Biochemist: Which surface of the target does this nanobody cover? The target is a peptidoglycan endopeptidase from Verrucomicrobiales: MLHNGKAIPPRNAPPQVKRAIAAANSLVNKPYRLGGGHRKHYDSHYDCSGSTSFVLKEAGLLTSTRHSKLFLNYGQKGAGDWISVYAKNGHVFMVICGLRFDTTGSGRRGEGPRWRVDGRNARNFLVRHPTGL

The starting nanobody, numbered sequentially along its chain, is: QVQLAESGGGLVQAGGSLRLSCAASGRNSRALRMGWFRQAPGKERDFVAGIIVAGGSPYYADSVKGRFTITRDNYKNTLYLQMDSLKPEDTAVYYCKGGFFSVSENSYYRVWGQGTLVTVSS

Predicted starting complex, target first:
């Protein structure tokens, strides 16, 4: 459920998932920059992998920031029960409780990380998930 | 509340095709994700294919990419798996899985179907 562009965590979500949602909410409307979030954990701009790394690190599900290619082998294969990471060379995004968190929307350029209500073509993505989630 | 029922399994020769269906029944919950998993005898349940309901494109396990196609009829709340070029290693019980949000309970929950057996003979 989205309210004012932020996700309301489900009552029954595990603590790590609640932390991931809170972390994602803190990045909503930050602008996009290639390399954003890679040198600084708390940054003014984020790219796709920087924002994905931020969310997972805040949830305790990742220890170091990764570029999008390095998410191809993150965690376990397939969609998670709560958190899924979709990755390909050049892009990565998340689905948390069925809601997409992504730097790419309907525009041609990255709009920064936020919850997206529109669909996305995921045909060329591999899907991974953090263990147990 | 929501129940998932698979159908379409059966016995087929290698190289053949089958189409699985997963009907979602029940009210007051919104599907956010749906997918297919399979479990071969003596093995763990493995991901096969999935879709994000809100307009997302499907994604596939490497072992089935190019041979299987997942689709969803949003109007009927039915998920399909078209399986082509079947191999004996595709033999498994196939399960439908959905992620649903209940607005009234403010809860996200997951539902499995009971499974449908697919046997591919050589």
């Amino acid at each position: 459920m989205l309210h004012n562009g932020k996700a309301i965590p489900p009552r029954n979500a595990p603590p790590q998932v609640k932390r991931a949602i809170a972390a994602a909410n803190s990045l909503v409307n930050k602008p996009y920059r290639l390399g954003g979030g890679h040198r600084k954990h708390y940054d003014s701009h984020y790219d796709c992998s920087g924002s994905t790394s931020f969310v997972l690190k805040e949830a305790g599900l990742l220890t170091s920031t990764r570029h999008s290619k390095l998410f191809l082998n993150y965690g376990q294969k397939g969609a998670g029960d709560w958190i899924s990471v979709y990755a390909k060379n050049g892009h990565v995004f998340m689905v948390i409780c069925g809601l997409r968190f992504d730097t790419t929307g309907s525009g041609r350029r990255g709009e920064g990380p936020r919850w997206r209500v529109d669909g996305r073509n995921a045909r060329n993505f591999l899907v991974r998930h953090p263990t147990g989630l | 509340q929501v129940q998932l029922a698979e159908s379409g399994g059966g016995l087929v020769q290698a190289g053949g095709s089958l189409r699985l269906s997963c009907a979602a029944s029940g009210r007051n919950s919104r599907a956010l994700r749906m997918g297919w998993f399979r479990q071969a005898p003596g093995k763990e349940r493995d991901f096969v294919a999935g879709i994000i309901v809100a307009g997302g494109s499907p994604y596939y396990a490497d072992s089935v990419k190019g041979r299987f196609t997942i689709t969803r009829d949003n109007y009927k709340n039915t998920l399909y798996l078209q399986m082509d070029s079947l191999k004996p290693e595709d033999t498994a019980v196939y399960y439908c899985k959905g992620g649903f949000f209940s607005v009234s309970e403010n809860s996200y929950y997951r539902v499995w179907g009971q499974g449908t057996l697919v046997t591919v003979s050589s």

Structural biologist: It covers a patch of strands and the neighboring loops. CDR3 runs along the target's Pro10 to Asn12 and reaches Asp81 and Trp82. CDR1 rests on target Gly98, and CDR2 lies against target Tyr86, Val95 and Val127. All structures and outcomes here are predicted by a model, with nothing measured in a lab.

Biochemist: How is binding expected to change with Val103Met and Tyr108Gly, both in CDR3?

Structural biologist: It is likely impaired. Val103 only grazes target Met1, but Tyr108 lies against target Pro10, Trp82 and Cys97. The variant has no reliable pose. Losing the ring could leave a gap, though the changes cannot be separated.

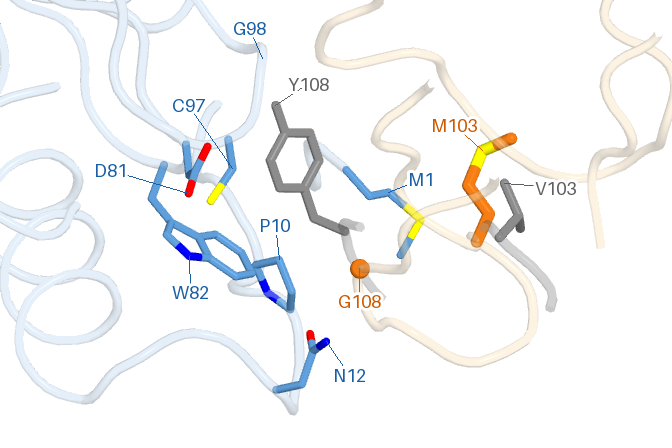
Tyr108Gly and Val103Met near target Met1, Pro10, Trp82 and Cys97, with old side chains gray, new ones orange and target residues blue. Dashes in these pictures mark polar contacts in a single prediction; the text goes by what most predictions agree on, which may be fewer bonds.

Biochemist: Does Glu105Trp, also in CDR3, weaken the predicted interaction?

Structural biologist: Yes, it does. The backbone of Glu105 hydrogen-bonds to target Arg11, and with tryptophan the model cannot place the binder confidently. An acid may suit that positive neighbor better than a bulky ring.

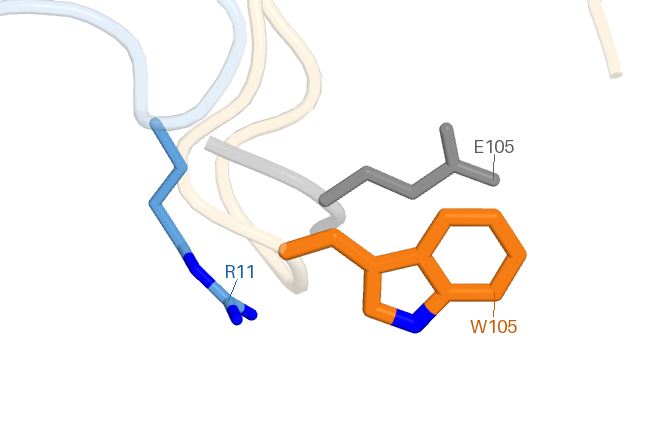
Glu105Trp beside target Arg11.

Biochemist: Is the Ser107Pro variant a weaker or stronger partner?

Structural biologist: Weaker, the prediction suggests. Ser107 in CDR3 sits against target Asn12, and proline yields no dependable pose. Its ring restricts the backbone, which might distort this stretch of the loop.

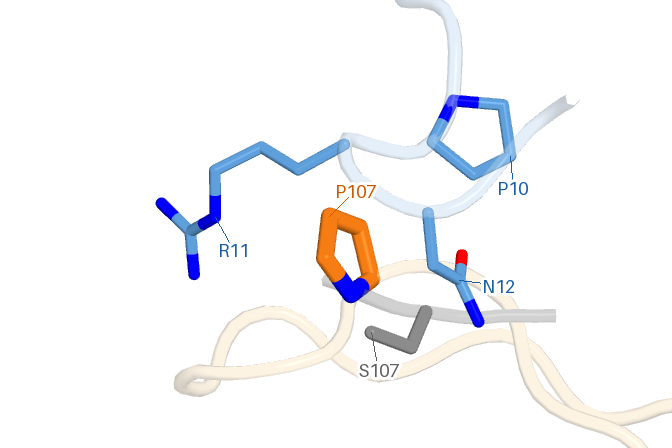
Ser107Pro near target Pro10, Arg11 and Asn12.

Biochemist: With Ser57Arg in CDR2, is binding tightened or loosened?

Structural biologist: Loosened, by the look of the model. Ser57 just brushes target Arg120, and the variant's placement is uncertain. Another positive charge near the target's Arg120 and Arg123 could be repelled.

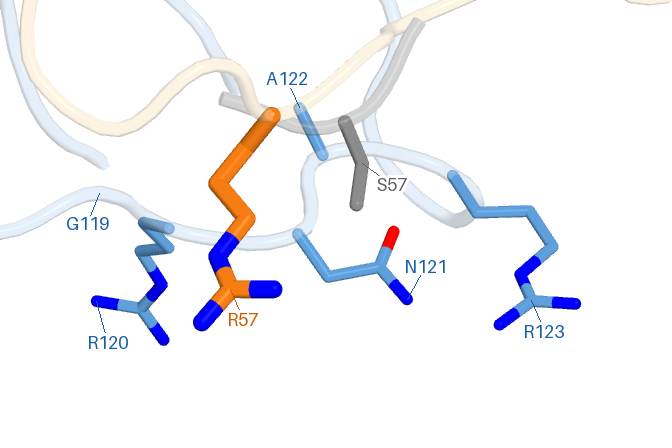
Ser57Arg by the target loop from Gly119 to Arg123.

Biochemist: What is the expected outcome of Tyr108Met?

Structural biologist: Binding is likely much improved, making this the best design so far. Methionine keeps tyrosine's packing on target Pro10, Trp82 and Cys97 and its backbone hydrogen bond to Asn12, but the pose shifts. The binder's Arg33 leaves target Ser84 and Gly98 and forms a salt bridge with Asp81. Its Ile52 and Ala54 gain packing on target Ala79 and Val95 respectively, while its Tyr59 loses a hydrogen bond to target Tyr86. A flexible hydrophobic chain may let the whole binder settle better.

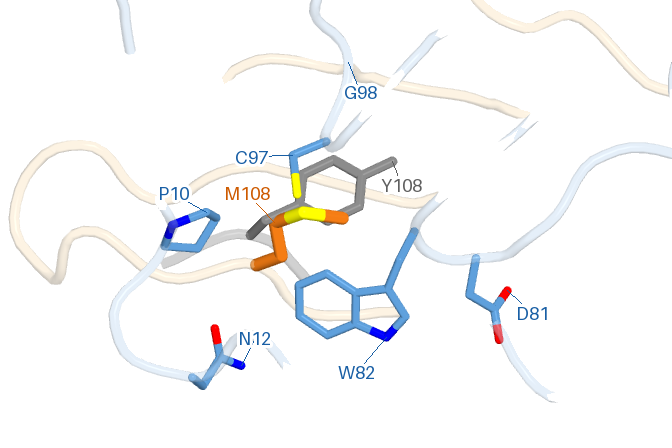
Tyr108Met among target Pro10, Asn12, Trp82 and Cys97.

Biochemist: With Met108 kept, do Arg33Tyr in CDR1 and Tyr59Trp in CDR2 weaken the interaction?

Structural biologist: Yes, in the prediction. Tyr33 hydrogen-bonds to target Asp81 but lacks arginine's salt bridge and its bond to the Gly80 backbone. Trp59 keeps target Ala79 and Val127 but loses Gly78. The missing charge is a plausible cause, though either change could contribute.

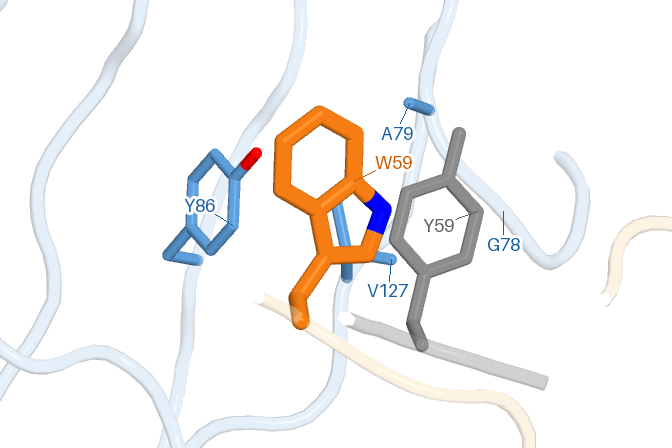
Tyr59Trp near target Gly78, Ala79, Tyr86 and Val127.

Biochemist: Do Tyr59Phe and Asn106Pro, the latter in CDR3, make a weaker or stronger partner?

Structural biologist: A far weaker one is predicted, with no trustworthy pose. Asn106 pairs backbone to backbone with target Arg11, and proline has no amide hydrogen to donate. That might disrupt the pairing, but Phe59 also loses a hydroxyl, so the cause is unresolved.

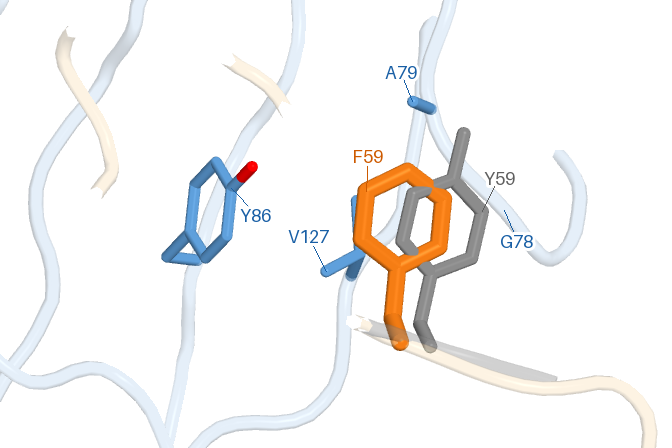
Tyr59Phe near target Gly78, Ala79, Tyr86 and Val127.

Biochemist: Does Ser57Val tighten or loosen binding?

Structural biologist: It loosens it, according to the model. In the current pose, Ser57 touches target Ala122 and hydrogen-bonds to the Arg123 backbone. Valine packs against target Arg120 and Ala122 but loses that bond, and the binder's Ile52 and Ala54 lose packing too. A branched nonpolar group may fit this spot poorly.

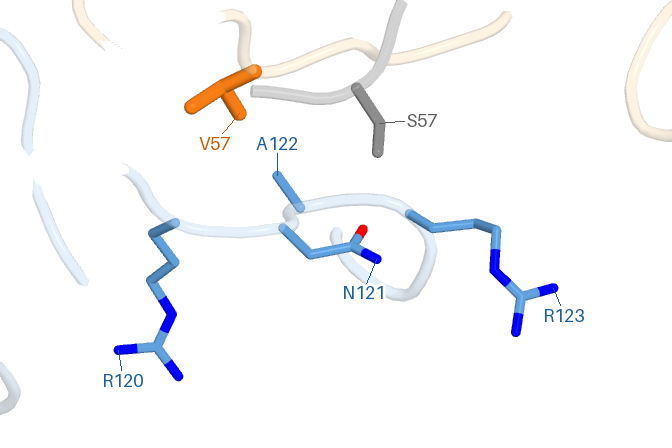
Ser57Val beside target Arg120, Ala122 and Arg123.

Biochemist: What should we expect from Arg33Leu with Ser107Asn?

Structural biologist: Binding is likely impaired. Asn107 gains packing and a hydrogen bond at target Asn12, which serine only skims in this pose. Leu33, however, makes no lasting contact, giving up target Gly80 and Asp81. Both variants lacking Arg33 fare worse, which suggests its charge matters, although neither isolates it.

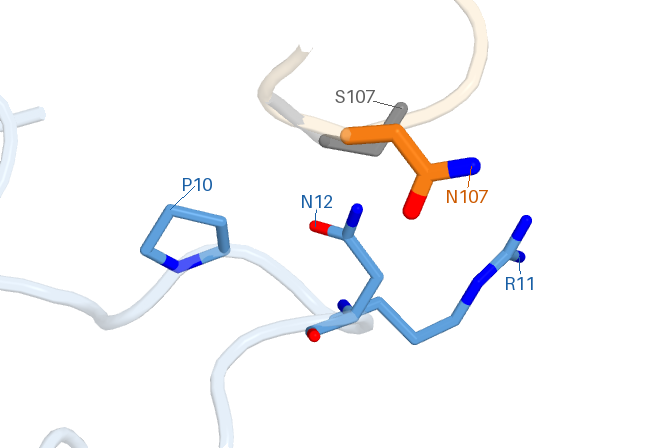
Ser107Asn near target Pro10, Arg11 and Asn12.

Biochemist: Do Ala54Ile and Gly55Leu in CDR2 weaken the interaction?

Structural biologist: No, it is predicted to tighten, and this becomes the best design so far. Ile54 keeps alanine's contact with target Val95, while Leu55 packs against target Tyr86, Phe93 and Val95, which glycine scarcely reaches. Covering that hydrophobic patch probably outweighs the binder's lost Ile52 packing and Ser57 hydrogen bond.

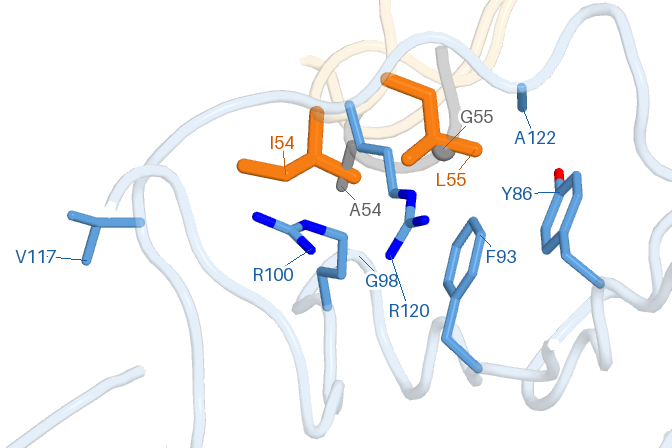
Ala54Ile and Gly55Leu near target Tyr86, Phe93, Gly98 and Val117.

Biochemist: From there, do Ile54Tyr and Leu55His give a weaker or stronger partner?

Structural biologist: Much weaker, in the model. Tyr54 leaves target Val95 to lie against Arg100 and hydrogen-bond to the Asp118 backbone. His55 gives up leucine's packing, and the binder's Leu32 loses target Gly98. These more polar rings seem to cover the hydrophobic patch poorly.

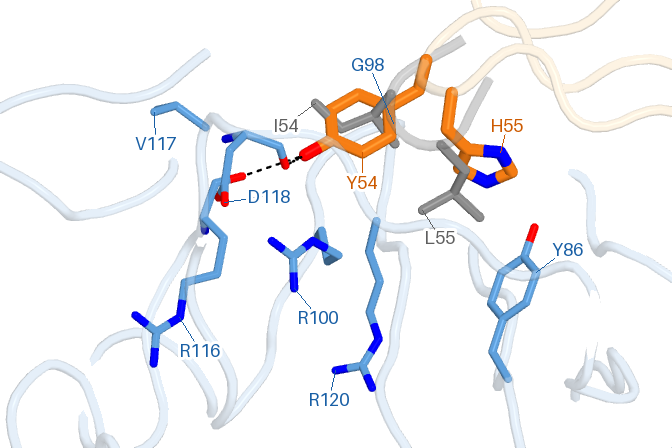
Ile54Tyr and Leu55His near target Tyr86, Arg100, Asp118 and Arg120.

Biochemist: With Ile52Val in CDR2 and Gly99Asn in CDR3, is binding tightened or loosened?

Structural biologist: Tightened, as predicted, so both join the best design so far. Val52 packs on target Val95, which isoleucine now only grazes. Asn99 hydrogen-bonds to target Asp81, where glycine has no stable contact. The binder's Ile54 also gains target Leu99, Val117 and Asp118. Closer seating and the new bond may both help.

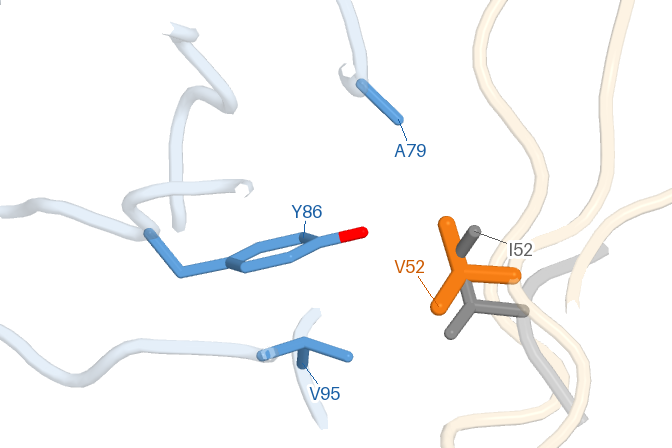
Ile52Val near target Ala79, Tyr86 and Val95.

Biochemist: How is Asn106Trp expected to compare with that design?

Structural biologist: It is likely comparable, so Asn106 stays. Tryptophan retains the backbone pairing with target Arg11 and reaches Met1 and Ile8, while the binder's Glu105 loses its backbone bond to Arg11. The extra contact brings no clear benefit.

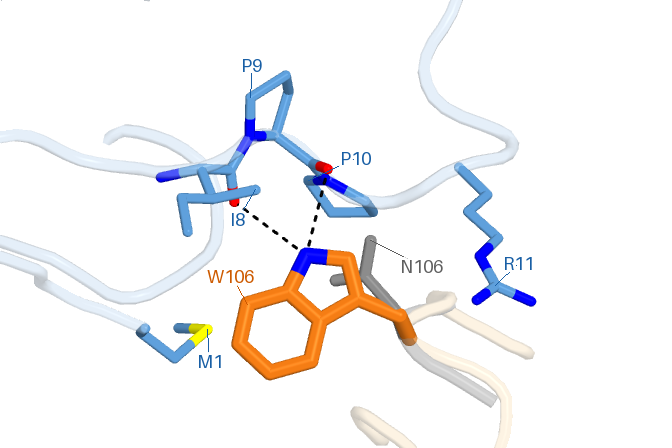
Asn106Trp along target Met1 and Ile8 to Arg11.

Biochemist: Do Leu32Phe in CDR1 and Arg110Thr in CDR3 weaken the interaction?

Structural biologist: Yes, the predicted loss is large. Phe32 still rests on target Gly98, but Thr110 cannot replace arginine's salt bridge to Asp81. The binder's Val52, Ile54 and Leu55 each lose some packing as well. The missing charge, the bulkier ring or both could be responsible.

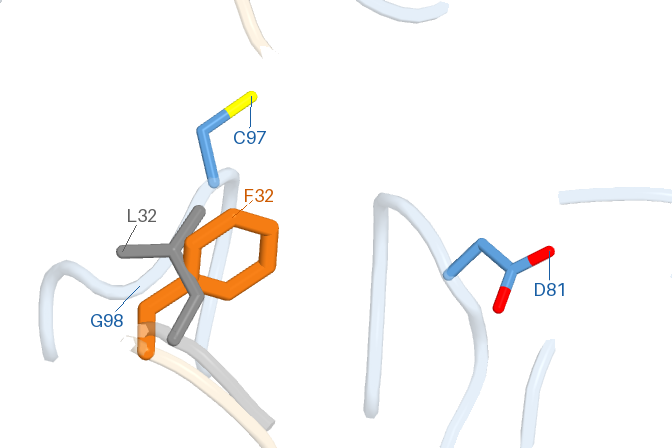
Leu32Phe near target Asp81, Cys97 and Gly98.

Biochemist: Is the variant with Ser57Glu and Asn106Tyr a weaker or stronger partner?

Structural biologist: Apparently neither, in the prediction, and it is not kept. Glu57 packs against target Ala122 and Arg123, where serine now has little contact, but forms no salt bridge. Tyr106, like tryptophan, reaches target Met1 and Ile8 and preserves the Arg11 pairing. That backbone pairing may matter more than side-chain size.

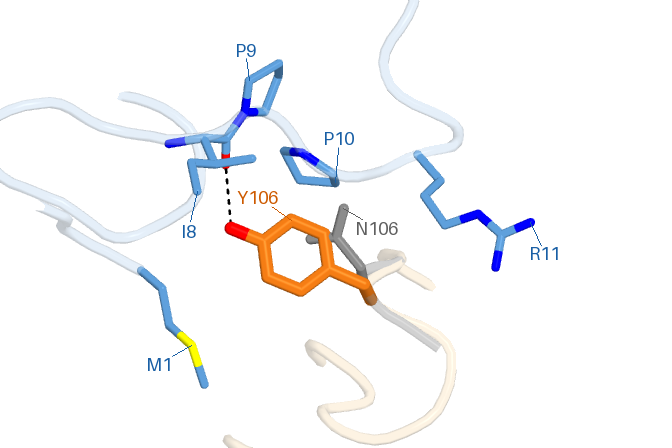
Asn106Tyr along target Met1 and Ile8 to Arg11.

Biochemist: Do Ser57Asp and Tyr59Val tighten or loosen binding?

Structural biologist: They loosen it, the model suggests. Asp57 only skims the target's Asn121 to Arg123. Val59 loses tyrosine's packing on target Gly78, Ala79 and Val127, and the binder's Val52 and Ile54 shed contacts. Valine is probably too short, though aspartate may contribute.

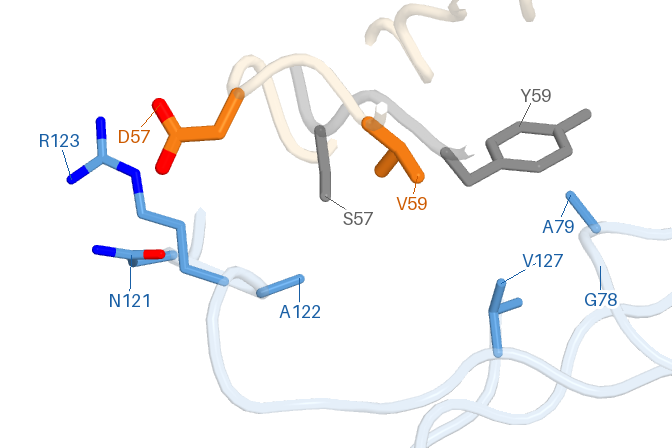
Tyr59Val and Ser57Asp near target Gly78, Ala79, Ala122, Arg123 and Val127.

Biochemist: What is the expected outcome of Leu32Pro?

Structural biologist: Binding is likely severely impaired. Leucine lies against target Gly98, which proline hardly reaches. The binder's Val52 also loses target Val95, and its Ile54 loses Leu99 and Val117. Leu32 may therefore help seat CDR2, or proline may distort CDR1.

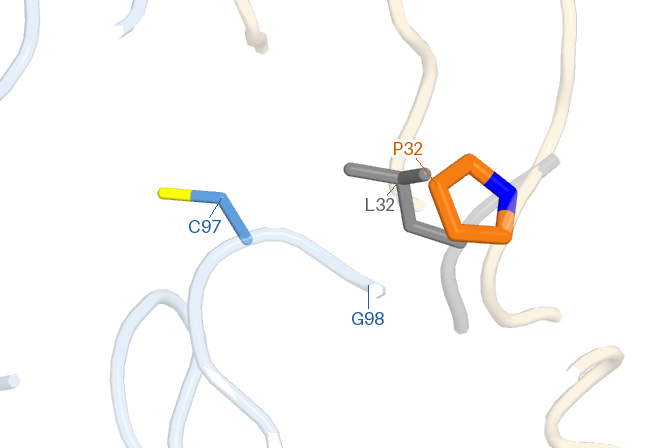
Leu32Pro beside target Cys97 and Gly98.

Biochemist: Do Ile54Leu and Leu55Val weaken the interaction?

Structural biologist: No, the predicted interaction is essentially unaffected, and the best design so far stands. Leu54 trades target Val95, Gly98 and Val117 for Arg100 and Gly119, keeping Leu99 and Asp118. Val55 loses target Val95 but still covers Tyr86 and Phe93. Aliphatic side chains appear to have some latitude here.

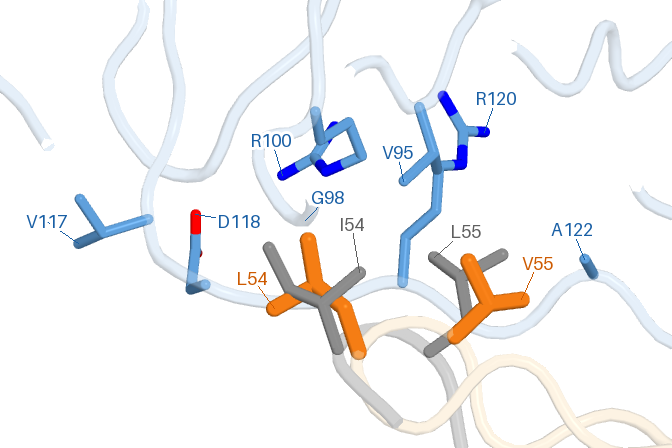
Ile54Leu and Leu55Val near target Val95, Arg100, Asp118 and Ala122.

Biochemist: Which design is best overall?

Structural biologist: The one carrying Ile52Val, Ala54Ile, Gly55Leu, Gly99Asn and Tyr108Met. Its interface is modelled with confidence, and it is predicted to bind far better than the start. Its sequence is: QVQLAESGGGLVQAGGSLRLSCAASGRNSRALRMGWFRQAPGKERDFVAGIVVILGSPYYADSVKGRFTITRDNYKNTLYLQMDSLKPEDTAVYYCKGNFFSVSENSMYRVWGQGTLVTVSS

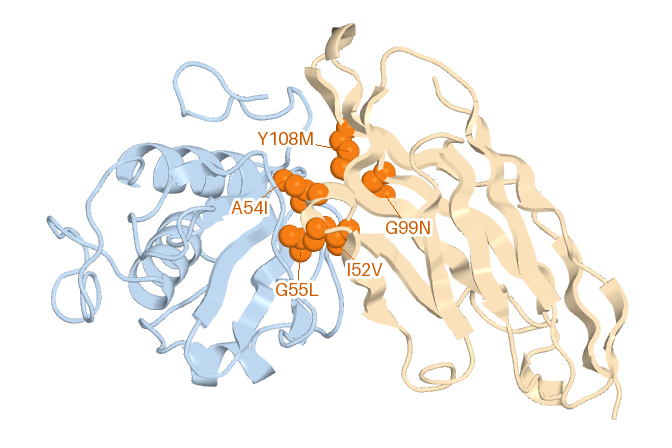
The final complex, with the target pale blue, the binder pale orange and side chains that differ from the start as orange spheres.

Biochemist: So what does this target want from a binder?

Structural biologist: The predictions favor aliphatic side chains at binder positions 52, 54 and 55, covering the target's hydrophobic patch around Tyr86, Phe93, Val95 and Leu99. They favor surrounding target Asp81 with positive charges from Arg33, Lys97 and Arg110, plus a hydrogen bond from Asn99. Elsewhere, the preferred binder has flexible Met108 against target Trp82, Leu32 on target Gly98, and Tyr59 across target Ala79 and Val127. Its Glu105 forms a salt bridge with target Arg11, and position 106 supplies backbone pairing, with asparagine or a large aromatic.

The predictions disfavor proline at binder positions 32 and 107, tryptophan at 105, and arginine or valine at 57. On evidence from paired changes only, they also argue against proline at 106, polar rings at 54 and 55, shrinking Tyr59, and removing the arginines that face target Asp81.